# Nanobody mutations against a Petrotoga sibirica transposase-like protein

Target, the transposase-like protein from Petrotoga sibirica: MPKRRFTPEEKMNIVLEGLRGDIKKAEICRQYNIYPSDLQRWTDQFMNGGLEGLKANGNKPKEDPRIKELEDQVKKLEKTIVDLSIENQILKKKWTRPVRLS

Starting nanobody, numbered sequentially along its chain: EVQLVESGGGLVQAGGSLRLSCAASGSISGALFLGWYRQAPGKQRVVVASISRDGRTAYSNSVKGRFTISRDNAKNTVYLQMNSLKPEDTAVYYCWLVDSSRQAYWGQGTQVTVSS

Folding the sequences together gives this model.
């Protein structure tokens, strides 16, 4: 959970900044004081329903020790996947730009 | 890579209207989302409107009923019709696009100034 509440409009702005890739997602998370899993969750919500998708709270985790442990594992893996996916997109964007010898 | 160029900004009196245009360098028919956001000096960016690939629109509460987003896929252009403008609408307006690879783009923006 992020330390403060964000409006859907704020979440969408943060998501778009992350999808653009001009600023590292880790720095975005630092600036807004959010976890990478928060940014990933908001990105998924946006992709499913745009601004309206960001008004949803998503699925609430149920209280079960095994579920929480698995969610923590998933959270760590999601952070890694998000970081790698974004770095790949940034590198792919740089490498798919026209190569200019001059 | 998609380049976006906004136009149509300017100075207008309160109560007036403007139409912003956003020309894309490539086809927008495959884009997952298109939209507009704005940023006033010293403020955070605020999403204004979005339109999905299948034409569904959404608006922030501050502009609902006054602004209309539309798209023309044949011209690769997104529009924002702004009616009943207020001084608080004064900002730089940016067009944005999210492509099918989840890559976002936005342009350099166009200044809209609403005088009282």
């Amino acid at each position: 959970m992020p330390k403060r509440r964000f409006t859907p409009e704020e979440k969408m702005n943060i998501v778009l900044e992350g999808l653009r890739g001009d600023i590292k997602k880790a720095e975005i998370c630092r600036q807004y004081n959010i976890y990478p899993s928060d940014l990933q969750r908001w990105t998924d919500q946006f992709m499913n329903g745009g601004l309206e998708g960001l008004k949803a709270n998503g699925n609430k985790p149920k209280e079960d020790p095994r579920i929480k442990e698995l969610e923590d594992q998933v959270k760590k893996l999601e952070k890694t996947i998000v970081d790698l996916s974004i770095e790949n997109q940034i590198l792919k964007k740089k490498w798919t730009r026209p190569v200019r010898l001059s | 890579e998609v380049q976006l160029v906004e136009s149509g900004g300017g100075l207008v009196q309160a109560g007036g209207s403007l139409r912003l245009s956003c020309a894309a360098s490539g086809s927008i028919s495959g884009a997952l989302f298109l939209g507009w956001y704005r940023q006033a000096p010293g403020k955070q960016r605020v999403v204004v409107a979005s339109i999905s690939r299948d034409g569904r629109t959404a608006y922030s509460n501050s502009v609902k009923g006054r602004f209309t987003i539309s798209r023309d896929n044949a011209k690769n252009t997104v529009y924002l019709q702004m009616n009943s403008l207020k001084p608080e609408d004064t900002a730089v307006y940016y067009c944005w696009l999210v492509d099918s690879s989840r890559q976002a783009y936005w342009g350099q923006g166009t200044q809209v100034t609403v005088s009282s």

All structures and binding changes here are computed predictions, not experimental observations.

## 1. A104V

Q: What does A104V do in CDR3?

A: The candidate is predicted to bind more weakly than the parent sequence, here the starting nanobody. Ala104 rests against the target's Leu19 and Arg20, with a backbone-to-backbone hydrogen bond to Leu19. Valine yields no reliable pose, perhaps because its branched side chain crowds this close approach.

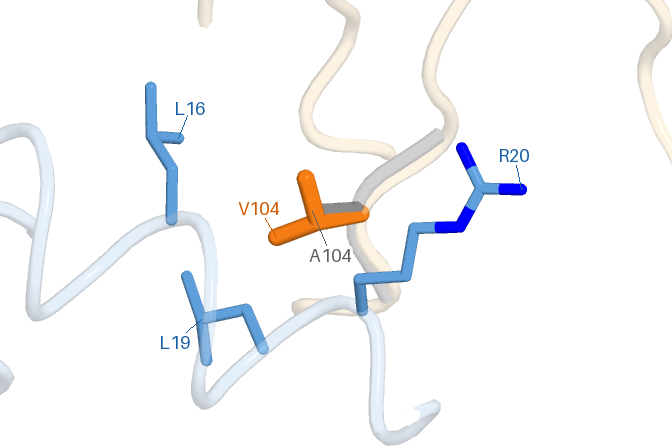
A104V overlaid on the parent's pose by Leu16, Leu19 and Arg20, with the old side chain gray, the new orange and target residues blue. Throughout, dashed lines are the polar contacts of just the one model drawn; the discussion ignores those that don't recur across predictions.

## 2. W96Q

Q: How does W96Q, at the base of CDR3, fare?

A: The modelled interaction gets weaker. Trp96 covers the target's Met12, Leu16 and Phe46. Smaller, polar glutamine probably cannot fill this hydrophobic patch, and the placement becomes uncertain.

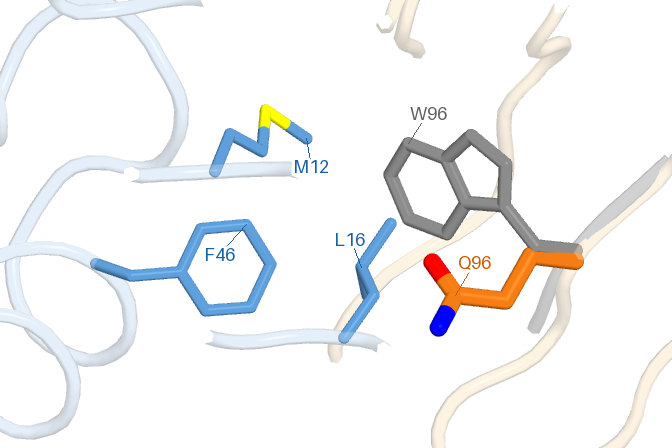
W96Q overlaid on the parent's pose by target Met12, Leu16 and Phe46.

## 3. F33V/A58Y

Q: What if F33V in CDR1 joins A58Y in CDR2?

A: The predicted effect is negative. Phe33 lies against the target's Phe46, Gly49 and Gly50, and Ala58 against Leu51. No dependable pose emerges; valine may be too short, tyrosine too bulky, or both.

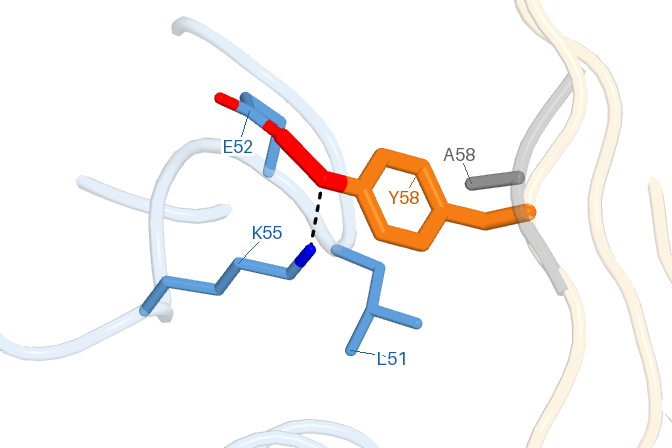
A58Y near target Leu51, Glu52 and Lys55.

## 4. F33M/A104N

Q: What about F33M/A104N?

A: Predicted binding weakens, with no trustworthy pose. Flexible methionine replaces the ring beside the target's Phe46, while asparagine adds polar bulk beside Leu19. Either could be responsible.

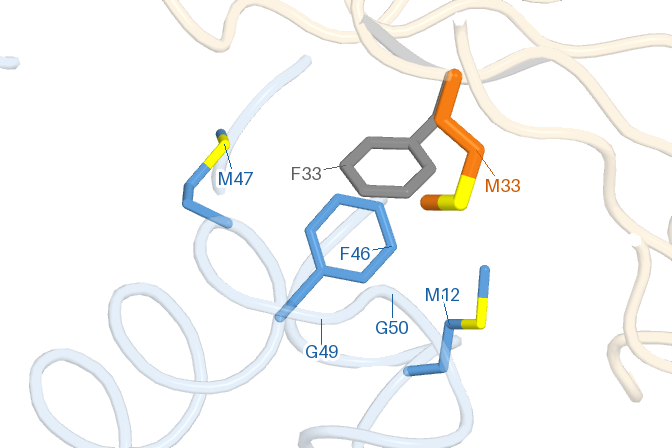
F33M overlaid on the parent's pose by target Phe46, Gly49 and Gly50.

## 5. R102V

Q: What follows from R102V in CDR3?

A: This candidate is predicted to bind more weakly. Arg102 leans on the target's Met47. Valine gives up both length and charge, and the complex cannot be placed reliably.

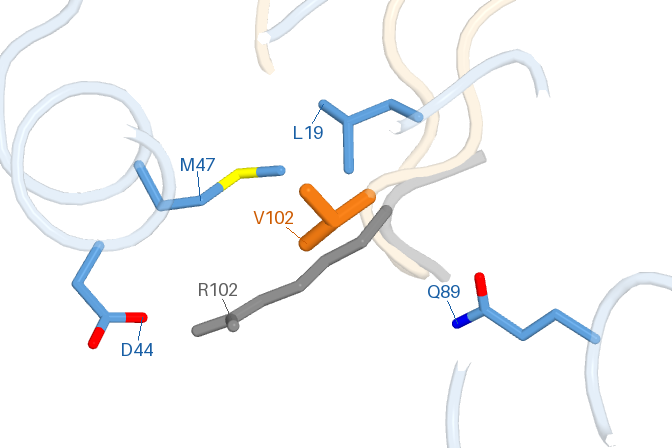
R102V overlaid on the parent's pose by target Asp44 and Met47.

## 6. R102L

Q: And R102L?

A: The modelled interaction gets weaker. Leucine might seem a natural partner for the target's Met47, yet no clear pose forms. In this parent, arginine apparently supplies something beyond hydrophobic contact, possibly reach or charge.

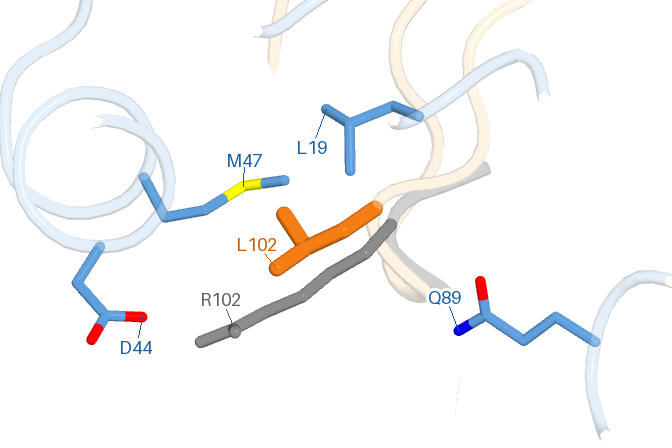
R102L overlaid on the parent's pose by target Asp44 and Met47.

## 7. Q103M/A104E

Q: What happens with Q103M/A104E in CDR3?

A: The effect on predicted binding is negative. Gln103 hydrogen-bonds to the target's backbone at Leu19 and Arg20, which methionine's side chain cannot imitate. Glutamate brings bulk and charge to alanine's place. The pose is unresolved, and the blame cannot be divided.

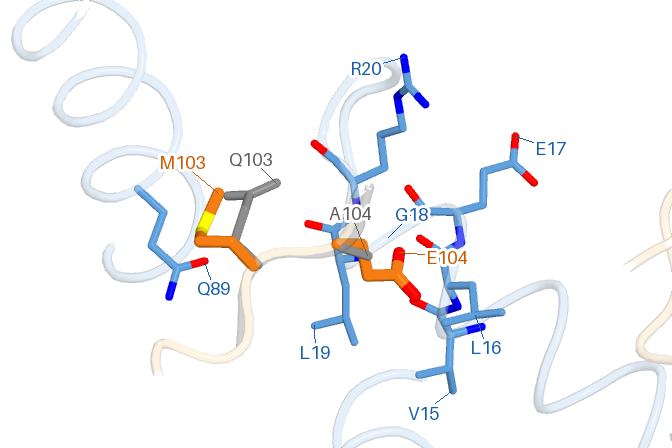
Q103M/A104E overlaid on the parent's pose by target Leu16, Leu19 and Arg20.

## 8. F33V/R102G

Q: How does F33V/R102G compare?

A: It is predicted to bind more weakly. The mutations trim the side chains meeting the target's Phe46 and Met47, respectively. Lost packing or a floppier CDR3 could explain why no convincing pose appears.

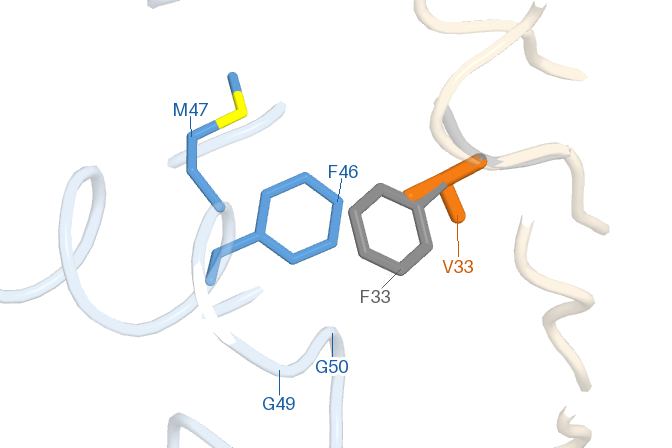
F33V overlaid on the parent's pose by target Phe46, Met47, Gly49 and Gly50.

## 9. A58D/S101G

Q: What does A58D do alongside S101G in CDR3?

A: The modelled interaction weakens and the placement is uncertain. Aspartate puts a charge where alanine touched the target's hydrophobic Leu51, a plausible cost. Ser101 has no consistent target contact, although glycine could loosen its loop.

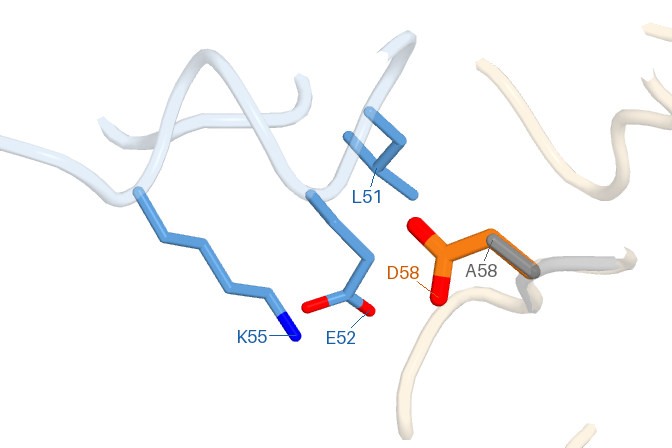
A58D overlaid on the parent's pose by target Leu51, Glu52 and Lys55.

## 10. L32K

Q: What does L32K do in CDR1?

A: The candidate is predicted to bind much more tightly and becomes the parent sequence. Leu32 only grazes the target's Met47, whereas lysine packs against it and hydrogen-bonds to its backbone. A long carbon chain tipped with a hydrogen-bond donor seems to suit both parts of that residue.

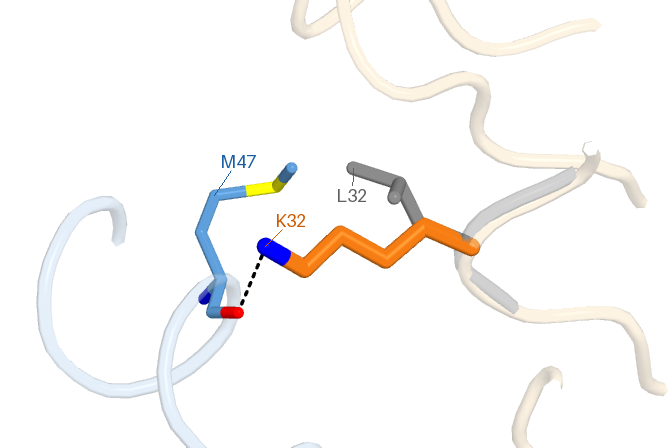
L32K beside target Met47.

## 11. S50L

Q: With Lys32 in place, how does S50L in CDR2 fare?

A: The predicted effect is negative. Leucine packs against the target's Met12, which serine merely brushed. However, the nanobody's Phe33 loses Gly49, Gln103 loses its bond to Leu19, and Arg45 nears the target's like-charged Arg20. These costs may outweigh both the new packing and the relief of nanobody Lys64 leaving target Lys55.

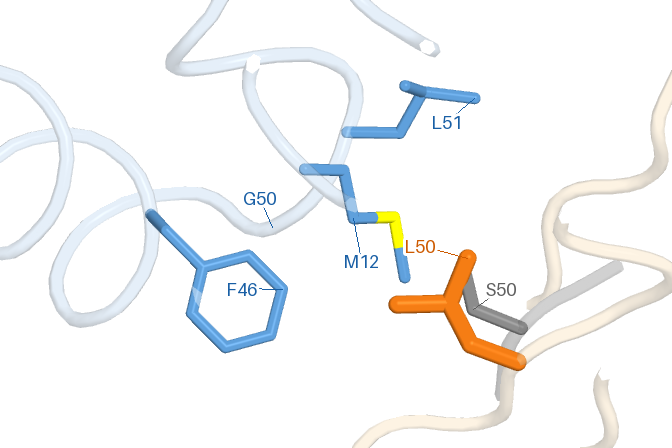
S50L among target Met12, Phe46, Gly50 and Leu51.

## 12. A104F

Q: What about A104F?

A: The modelled interaction gets much weaker, with no credible pose. Like every replacement tried here, phenylalanine is larger than alanine, suggesting little room beside the target's Leu19 and Arg20.

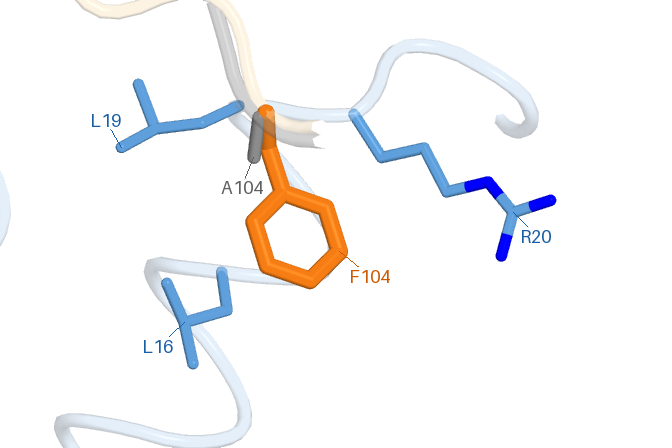
A104F overlaid on the parent's pose by target Leu16, Leu19 and Arg20.

## 13. S50N/D99F

Q: What if S50N is combined with D99F in CDR3?

A: This candidate is predicted to bind more tightly and is the new parent sequence. Asn50 packs against the target's Met12 and, unlike leucine, hydrogen-bonds to the backbone of Leu51. Phe99 only skims Met47, as aspartate did, but neither mutation is tested alone.

The pose also shifts. The nanobody's Phe33 reaches Asn48, Tyr37 hydrogen-bonds to Arg20, and Arg45 gains a backbone-mediated bond to Asn13. Its Arg102 gives up Met47 and a salt bridge to Asp44, while Gln103 loses its bond to Leu19.

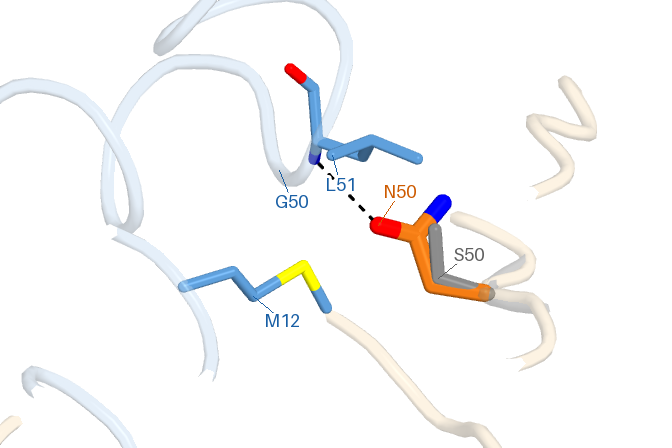
S50N near target Met12, Gly50 and Leu51, with the old nanobody overlaid on the new pose.

## 14. A58G/S101L

Q: How does A58G/S101L affect this parent?

A: Predicted binding becomes much weaker. Glycine removes the methyl group now touching the target's Leu51 and Glu52, and leucine adds bulk where Ser101 grazes Leu19 and Met47. Either might account for the unresolved pose.

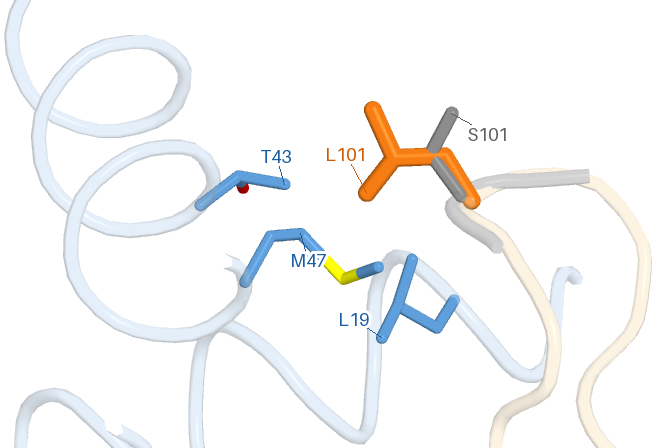
S101L overlaid on the parent's pose by target Leu19, Thr43 and Met47.

## 15. N50D/D54F

Q: What comes of N50D/D54F in CDR2?

A: The predicted effect is strongly negative, and no reliable pose remains. Aspartate resembles asparagine in shape but lacks its donor group, so it probably cannot keep the bond to the target's Leu51 backbone. Asp54 has no regular target contact, though its replacement could alter the loop.

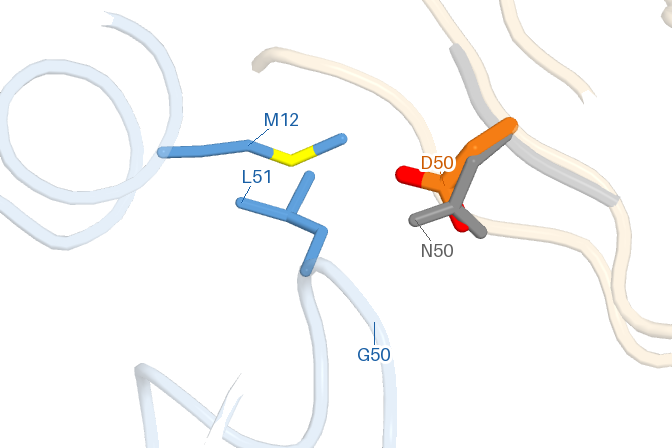
N50D overlaid on the parent's pose by target Met12, Gly50 and Leu51.

## 16. F33P/R56N

Q: What about F33P with R56N in CDR2?

A: The candidate is predicted to bind much more weakly and has no clear placement. Proline removes the ring lying on the target's Phe46, Asn48, Gly49 and Gly50, and may distort CDR1. Arg56 makes no lasting target contact, but an indirect role remains possible.

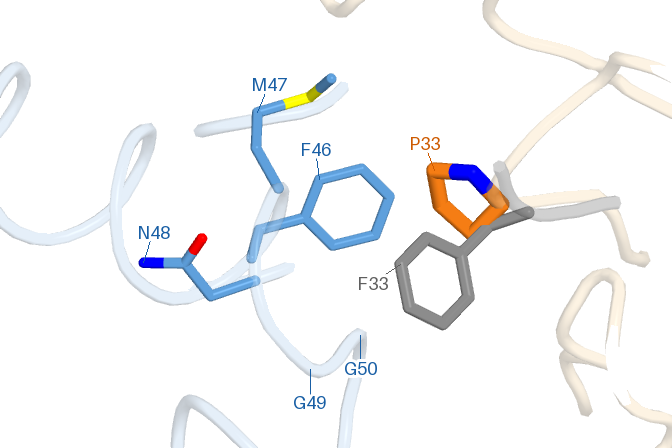
F33P overlaid on the parent's pose by target Phe46 through Gly50.

## 17. R56A/V98T

Q: What happens when R56A accompanies V98T in CDR3?

A: The modelled interaction gets far weaker, leaving the pose uncertain. Val98 nestles among the target's Leu19, Phe46 and Met47, where threonine's hydroxyl may be unwelcome. Arg56 is also replaced, as in the previous candidate, so its loss could matter too.

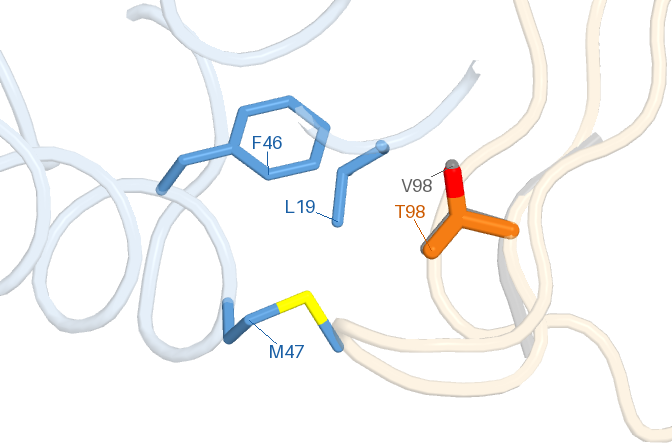
V98T overlaid on the parent's pose by target Leu19, Phe46 and Met47.

## 18. F33Q

Q: What does F33Q do?

A: The predicted effect is positive, and the mutation is kept. Glutamine gives up phenylalanine's contacts with the target's Asn48 and Gly49, but packs against Phe46, Met47 and Gly50 and hydrogen-bonds to the backbone of Phe46 and Met47. Valine, methionine and proline have no such side-chain donor, which may explain the difference, although each came with another mutation.

Elsewhere, the nanobody's Val47 gains packing with Glu9 and Asn50 with Gly50. Its Arg45 bond and Val47 packing with Asn13 are lost.

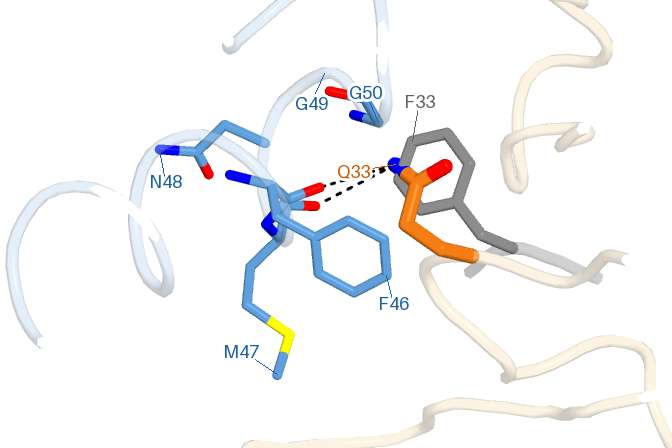
F33Q beside target Phe46 through Gly50.

## What the predictions favor

The best design carries L32K/F33Q/S50N/D99F. It has a confidently modelled interface and is predicted to bind much more tightly than the starting nanobody.

Final sequence: EVQLVESGGGLVQAGGSLRLSCAASGSISGAKQLGWYRQAPGKQRVVVANISRDGRTAYSNSVKGRFTISRDNAKNTVYLQMNSLKPEDTAVYYCWLVFSSRQAYWGQGTQVTVSS

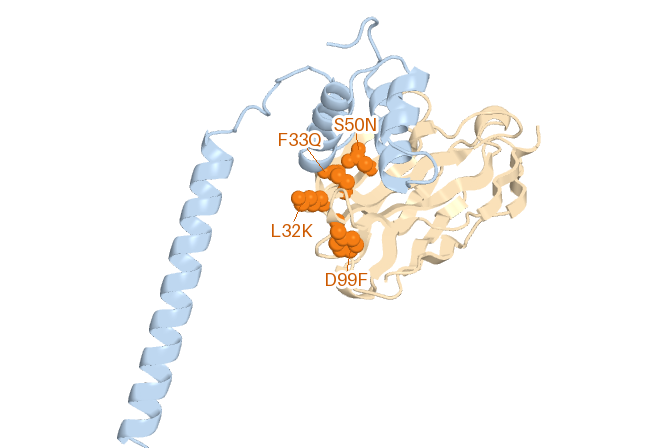
The final complex, with the target pale blue, the nanobody pale orange and the mutated side chains as orange spheres.

The predictions favor a hydrophobic center. The nanobody's Trp96, Val98 and Trp106 together cover the target's Met12, Leu16, Leu19, Phe46 and Met47, while small Ala58 meets Leu51.

Around that center, they favor side chains that can both pack and donate hydrogen bonds. Gln33 engages the target's backbone at Phe46 and Met47, and Asn50 does so at Leu51. Lys32 packs against Met47, though its earlier hydrogen bond is not seen in the final model. From the framework, Tyr37 bonds to Arg20, and Val47 and Asn61 meet the helix carrying Glu9 and Asn13.

The predictions argue against glutamine at nanobody position 96, leucine at 50 and bulk at 104. Valine and leucine at 102 also fare poorly, though 102 and 104 are tested only before the pose shifts. Paired mutations suggest, less firmly, avoiding polarity at 98, negative charge at 50 and departures from alanine at 58.